# Fitting a minibinder around a tryptophan

A tryptophan sits on a strand of our target, a bacterial small heat shock protein (SHSP) domain-containing protein, and offers its broad ring to a 63-residue minibinder. The structures here are computed, and so are the outcomes, which come from comparing predicted interfaces rather than from measurements.

Target: MEKTKLVPPVDVYETGDKYILVLDMPGADKEKIEVTAENEKLTVKGTAAVVSEEWTPLSSEFALGDYFREFTIGHKIDQEKIDAKYDNGVLTVELGKSELAKPRKIEVKLN

Starting binder: MKIFVEKDFLKIELEGRVLYLPLRRRADGEPRTGTFIVPLPPDGRLLKIIFKDNKIIIYEKKQ

In silico complex, binder last:
Amino acid sequence: MEKTKLVPPVDVYETGDKYILVLDMPGADKEKIEVTAENEKLTVKGTAAVVSEEWTPLSSEFALGDYFREFTIGHKIDQEKIDAKYDNGVLTVELGKSELAKPRKIEVKLN
Amino acid sequence: MKIFVEKDFLKIELEGRVLYLPLRRRADGEPRTGTFIVPLPPDGRLLKIIFKDNKIIIYEKKQ
């Protein structure tokens, strides 16, 4: 039986120096979350965590699944400035802007 | 077992006890997912709770 691939919901935020993606990926194994950037694509993958035998189910209203989501990222993203953190079922990906995409203060010359 | 999805918290009624868990919201206003490991008062048994789309999974730690 084929596993269901889930598409995590995402919020996108922008600051002066970065973009921030916040993805809902409950039940993923934190050691099997992959965030890769290649060929102007950002790929996010997660694998459903295996429930260890030290835990006994009390209630189960849905099934966990694997996650996949792909984003197009342009030249405005410095692929050397990508950071990711997974906490409490939520993946946060920060995408640093390239230096050419950042606002800069223009020095005003006198005279 | 009953769950109540409030503005800023998730309320769970389980085994005659009540748990309150923090709840964040996504940009569209829908409840954000959460994973919690919390004790169940008064005996302190550990629960793992996964919340998604107004549904939950609950595990209890053995022993």

The binder's last strand pairs with the target strand carrying that tryptophan, Trp55, while a binder loop meets target Asp11 and Asp24. Each round mutates the template, the best design so far, and is judged against it.

## Round 1: R26W, N54Y, Y59M

Together, R26W, N54Y and Y59M make a far poorer predicted binder. In the binder's loop, Trp26 spreads across more target surface but cannot form Arg26's salt bridge to target Asp24. On the last strand, Met59 lacks Tyr59's reach to target Val51. Binder position 54 stays peripheral, so the other changes are the likelier culprits.

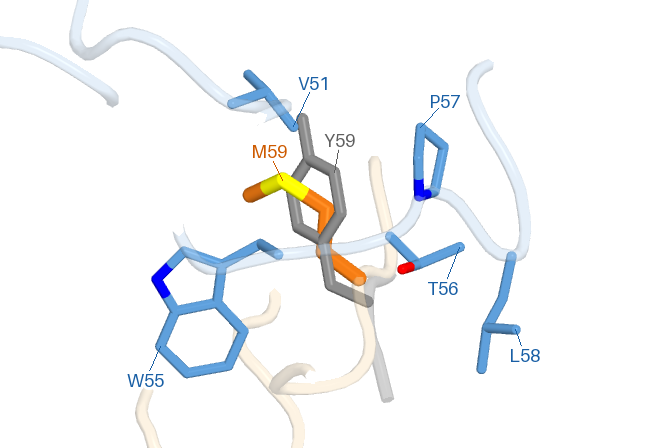
Y59M near target Val51, Trp55 and Pro57, with the old side chain gray, the new one orange and target residues blue. Dashes in these pictures mark polar contacts in a single prediction; some don't hold up in repeat predictions, and the text doesn't count them.

## Round 2: A27G, R32Q

The A27G and R32Q pair ranks lower. Binder Arg32 forms salt bridges with target Asp11 and Asp24, whereas neutral Gln32 finds no stable partner. Glycine at binder position 27 also loses the backbone hydrogen bond to Asp11. Either loss could loosen the loop.

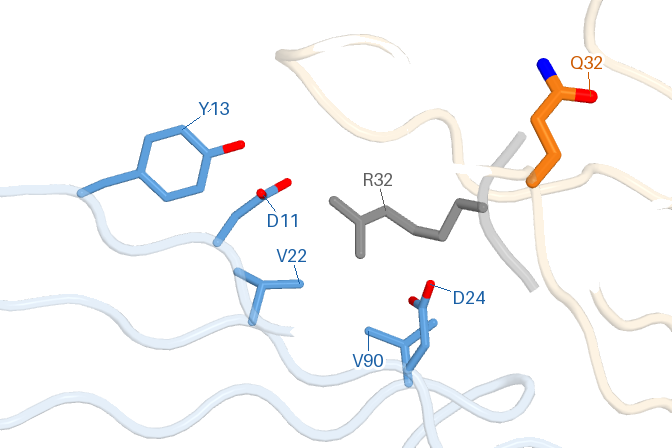
R32Q beside target Asp11, Asp24 and Val90.

## Round 3: K55F, Y59Q

Combining K55F with Y59Q is predicted to be harmful. Binder Phe55 keeps the lysine's contacts with target Glu61 and Phe62. Binder Gln59, however, retains only target Trp55, giving up Val51, Thr56 and Pro57, which suggests that a ring covers this patch better.

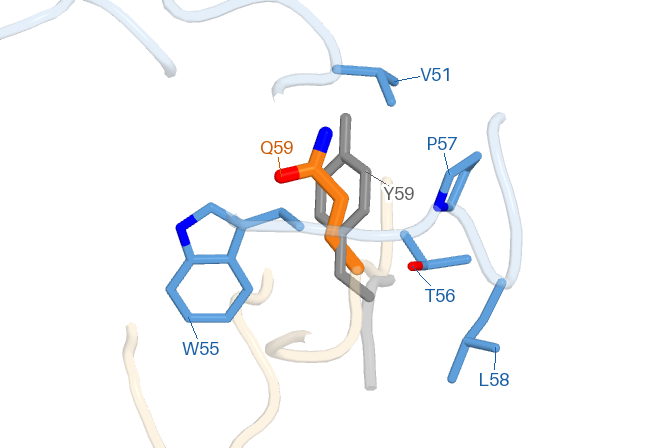
Y59Q with target Val51, Trp55, Thr56 and Pro57.

## Round 4: R26Q

R26Q alone gives a poorer predicted binder. The salt bridge to target Asp24 becomes a neutral hydrogen bond, and contact with target Pro9 disappears. Arginine's charge and length probably both count here.

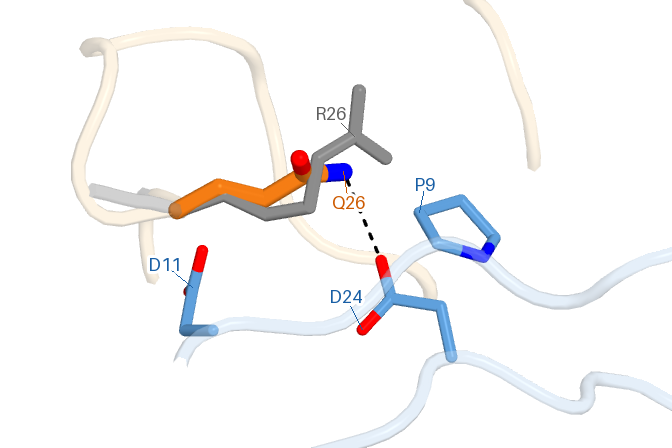
R26Q near target Pro9, Asp11 and Asp24.

## Round 5: T33G

T33G is predicted to be helpful and enters the template. Glycine sheds threonine's packing against target Asp24 and Pro26 but keeps the backbone hydrogen bond to Asp24. Binder Arg32 now rests against that aspartate, and binder Thr35 gains a hydrogen bond to the backbone of target Gly27. Removing the side chain may let the loop settle closer.

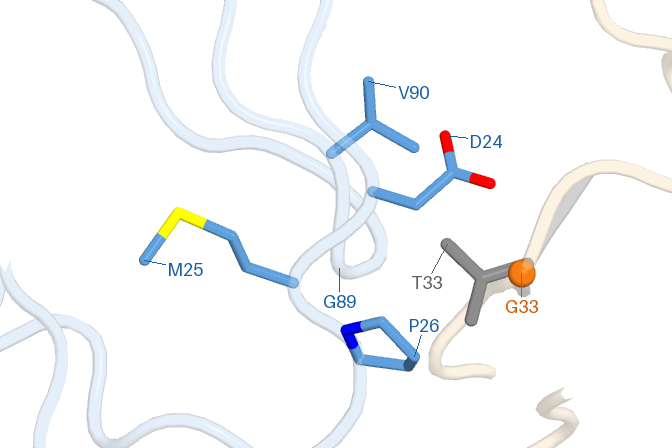
T33G beside target Asp24 and Pro26.

## Round 6: E60Q

E60Q is predicted to be harmless, but brings no gain and is not kept. Either binder residue pairs with the backbone of target Thr56 and leans on target Leu58, contacts that need no charge.

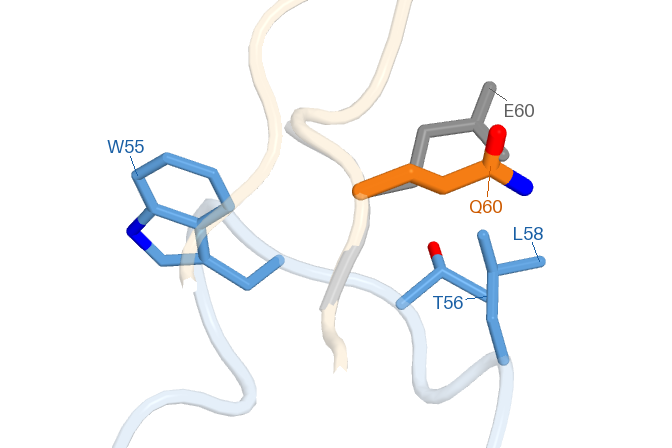
E60Q with target Trp55, Thr56 and Leu58.

## Round 7: L47Y, K62Y

With L47Y and K62Y, the design ranks about the same, so the template stands. Binder Tyr47 makes fuller contact with target Leu58. Near the binder's end, Tyr62 lets go of target Glu53 and Trp55 but preserves backbone pairing with Glu54. These changes may cancel, or each may matter little.

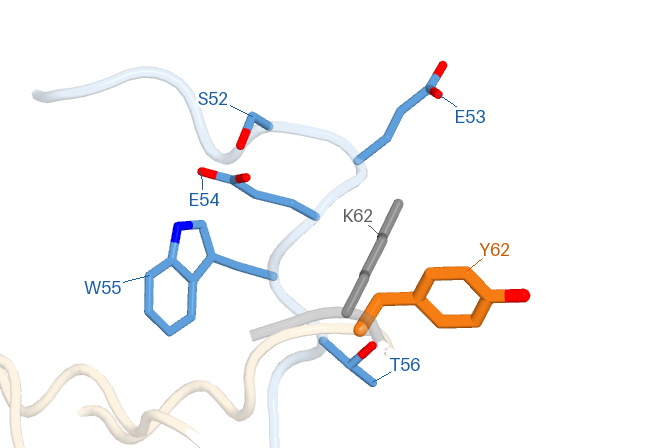
K62Y near target Glu53, Glu54 and Trp55.

## Round 8: L46Y

L46Y leaves the ranking essentially level and is set aside. The tyrosine lies against target Trp55, which the leucine only grazes, but binder Lys62 loses its hold on target Glu53. Extra aromatic contact yields no net benefit.

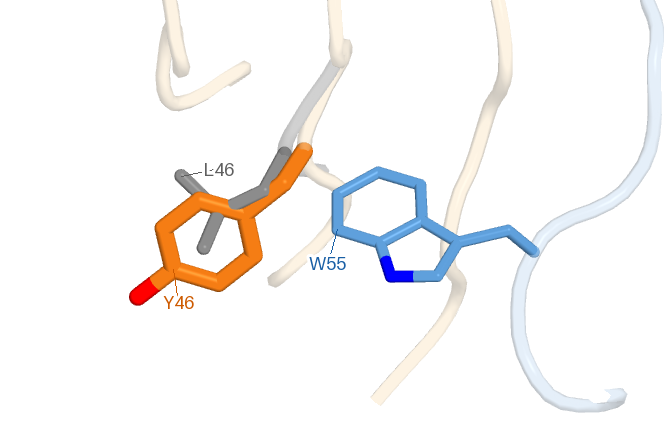
L46Y beside target Trp55.

## Round 9: R32F, K61Y

The R32F and K61Y variant is a poorer predicted binder. Its Phe32 still covers target Val22, Asp24 and Val90, without arginine's salt bridges. Its Tyr61 similarly replaces a salt bridge to target Glu54 with plain packing. Lost charge pairing at either site could explain the drop.

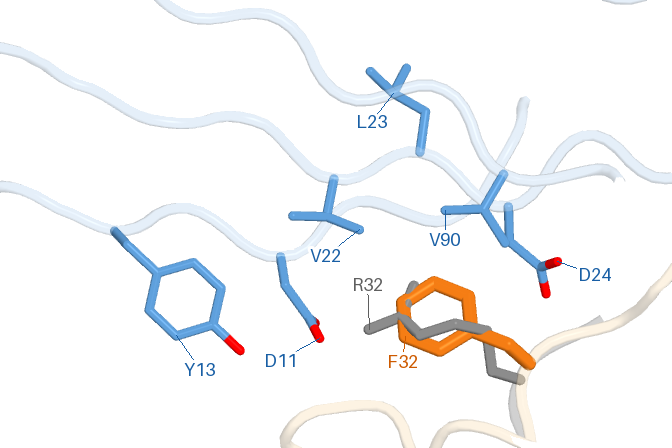
R32F among target Asp11, Val22, Asp24 and Val90.

## Round 10: R32Y, G34N, K48W

R32Y, G34N and K48W rank lower as a set. Binder Tyr32 offers target Asp11 a hydrogen bond, probably a poor substitute for arginine's salt bridges. Binder Trp48 extends from target Trp55 to Ala49 and Val51 without rescuing the design, and binder position 34 remains marginal.

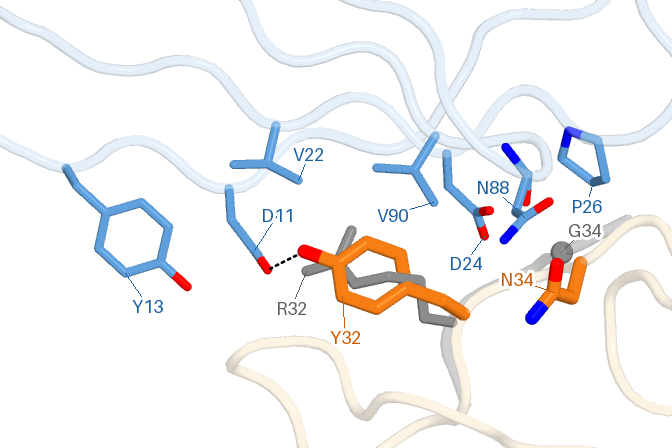
R32Y and G34N with target Asp11, Asp24, Pro26 and Asn88.

## Round 11: A27K, G44N, K48L

A27K, G44N and K48L produce a better predicted binder, which becomes the template. Binder Lys27 keeps the backbone hydrogen bond to target Asp11, adding contact with target Tyr13 and a hydrogen bond to the Val12 backbone. Binder Leu48 gives target Trp55 a wholly nonpolar neighbor, while binder Asn44 makes no lasting contact. Lys27 and Leu48 are both plausible contributors, but neither is tested alone.

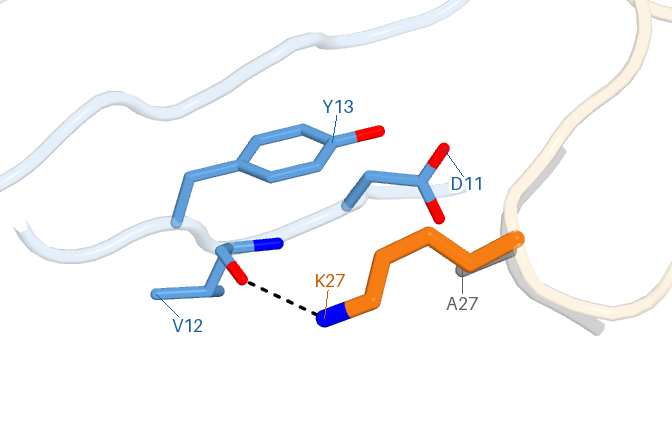
A27K beside target Asp11, Val12 and Tyr13.

## Round 12: I3L, L23I

I3L with L23I ranks higher, and both mutations carry forward. Binder Leu3 only brushes target Glu61, and binder position 23 stays off the interface, so their own contacts do not explain the gain. The effect may be indirect: binder Met1, Leu48 and Ile57 newly reach target Glu61, Val51 and Ser60, respectively.

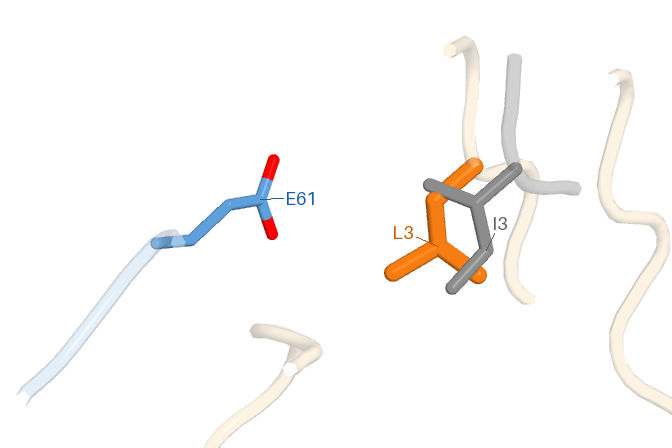
I3L near target Glu61.

## Round 13: E15S, I58V

E15S plus I58V is predicted to be neutral, leaving the template unchanged. Binder position 15 has only a faint contact to lose. The smaller binder Val58 stops packing against target Ser59 but keeps backbone pairing with target Leu58 and Ser59, apparently its main job.

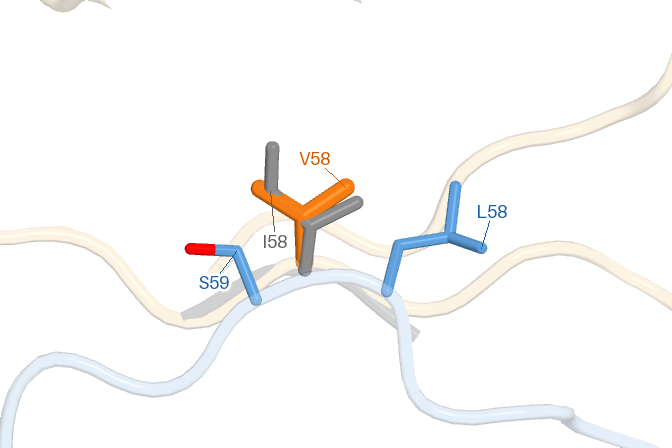
I58V with target Leu58 and Ser59.

## Round 14: R32A, L48V

R32A and L48V are predicted to be harmful together. Binder Ala32 loses the salt bridges and nearly all of arginine's packing, and binder Val48 falls short of target Val51. Binder Arg24 steps in to pair with target Asp11 and Asp24, but that does not make up the difference.

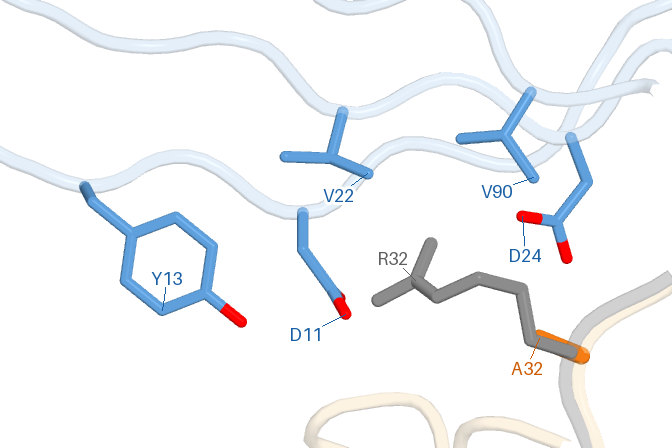
R32A near target Asp11, Val22, Asp24 and Val90.

## Round 15: L48D, I56M, Y59W

The design with L48D, I56M and Y59W ranks far lower. Binder Asp48 gains a hydrogen bond to the backbone of target Gly27, but puts a charge beside target Trp55. Binder Met56 loses strand pairing with target Glu61, and binder Trp59 trades target Val51 for Leu64. The pattern suggests a shifted, less favorable fit.

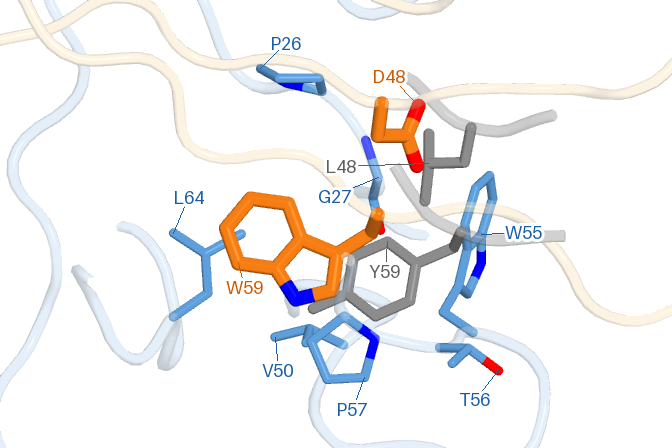
Y59W and L48D near target Gly27, Trp55 and Leu64, with the old binder overlaid on the new pose.

## Round 16: R26E, G34D, K55R

R26E, G34D and K55R are jointly predicted to be very harmful. Binder Glu26 puts a negative charge near target Asp11 and Asp24, likely turning attraction into repulsion. Binder Asp34 hardly meets the target, though neighboring Thr35 loses its hydrogen bonds to target Gly27 and Asn88. Binder Arg55 keeps the lysine's contacts.

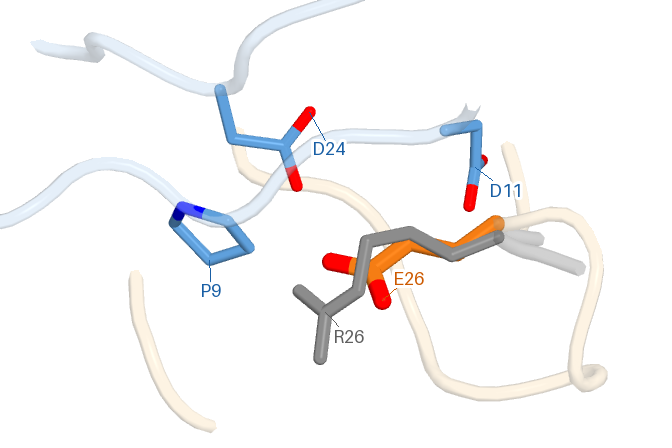
R26E beside target Pro9, Asp11 and Asp24.

## Round 17: K27E, R32M, G34V

Introducing K27E, R32M and G34V makes a poorer predicted binder. Binder Glu27 swaps a hydrogen bond with target Val12 for one with Tyr13, and binder Val34 stays at the fringe. Binder Met32 touches target Asp24 and Val90 but cannot form salt bridges. The loop's loss of positive charge is a likely cause.

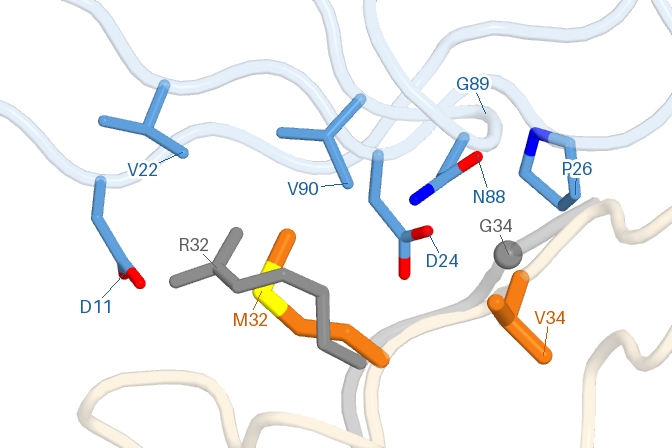
R32M and G34V with target Asp11, Asp24, Asn88 and Val90.

## The final template

The best design carries I3L, L23I, A27K, T33G, G44N and K48L. It is a far better predicted binder than the start, and its interface is modelled with confidence.

Final binder: MKLFVEKDFLKIELEGRVLYLPIRRRKDGEPRGGTFIVPLPPDNRLLLIIFKDNKIIIYEKKQ

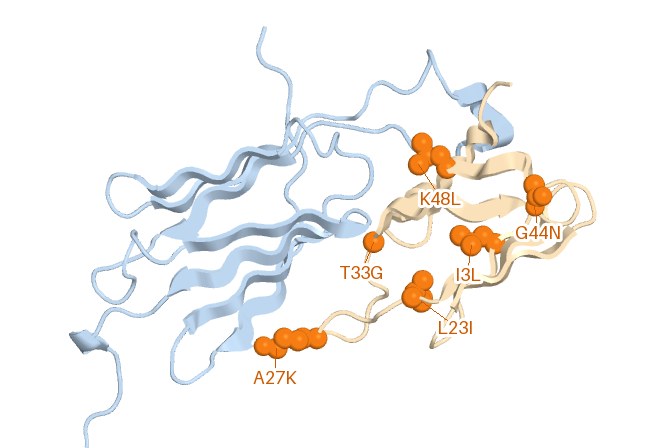
The final complex, with the target pale blue, the binder pale orange and side chains that differ from the start as orange spheres.

## What this target wants

The predictions favor a positively charged loop facing target Asp11 and Asp24, with arginine at binder positions 26 and 32. Every variant replacing either ranks lower, although only position 26 is tested alone. Glycine is favored over threonine at binder position 33, and lysine at 27 belongs to a helpful combination.

They also favor a binder strand whose positions 56, 58 and 60 pair with the target backbone, with some side-chain freedom at 58 and 60. Over target Val51 and Trp55, the preferred design places nonpolar Leu48 and aromatic Tyr59.

The changes to avoid are neutral or acidic replacements for those loop arginines and, on the evidence of combined mutations only, an acid at binder position 48 or the loss of Tyr59. Adding aromatic bulk at binder positions 46 or 47 brings no predicted gain in the variants tried.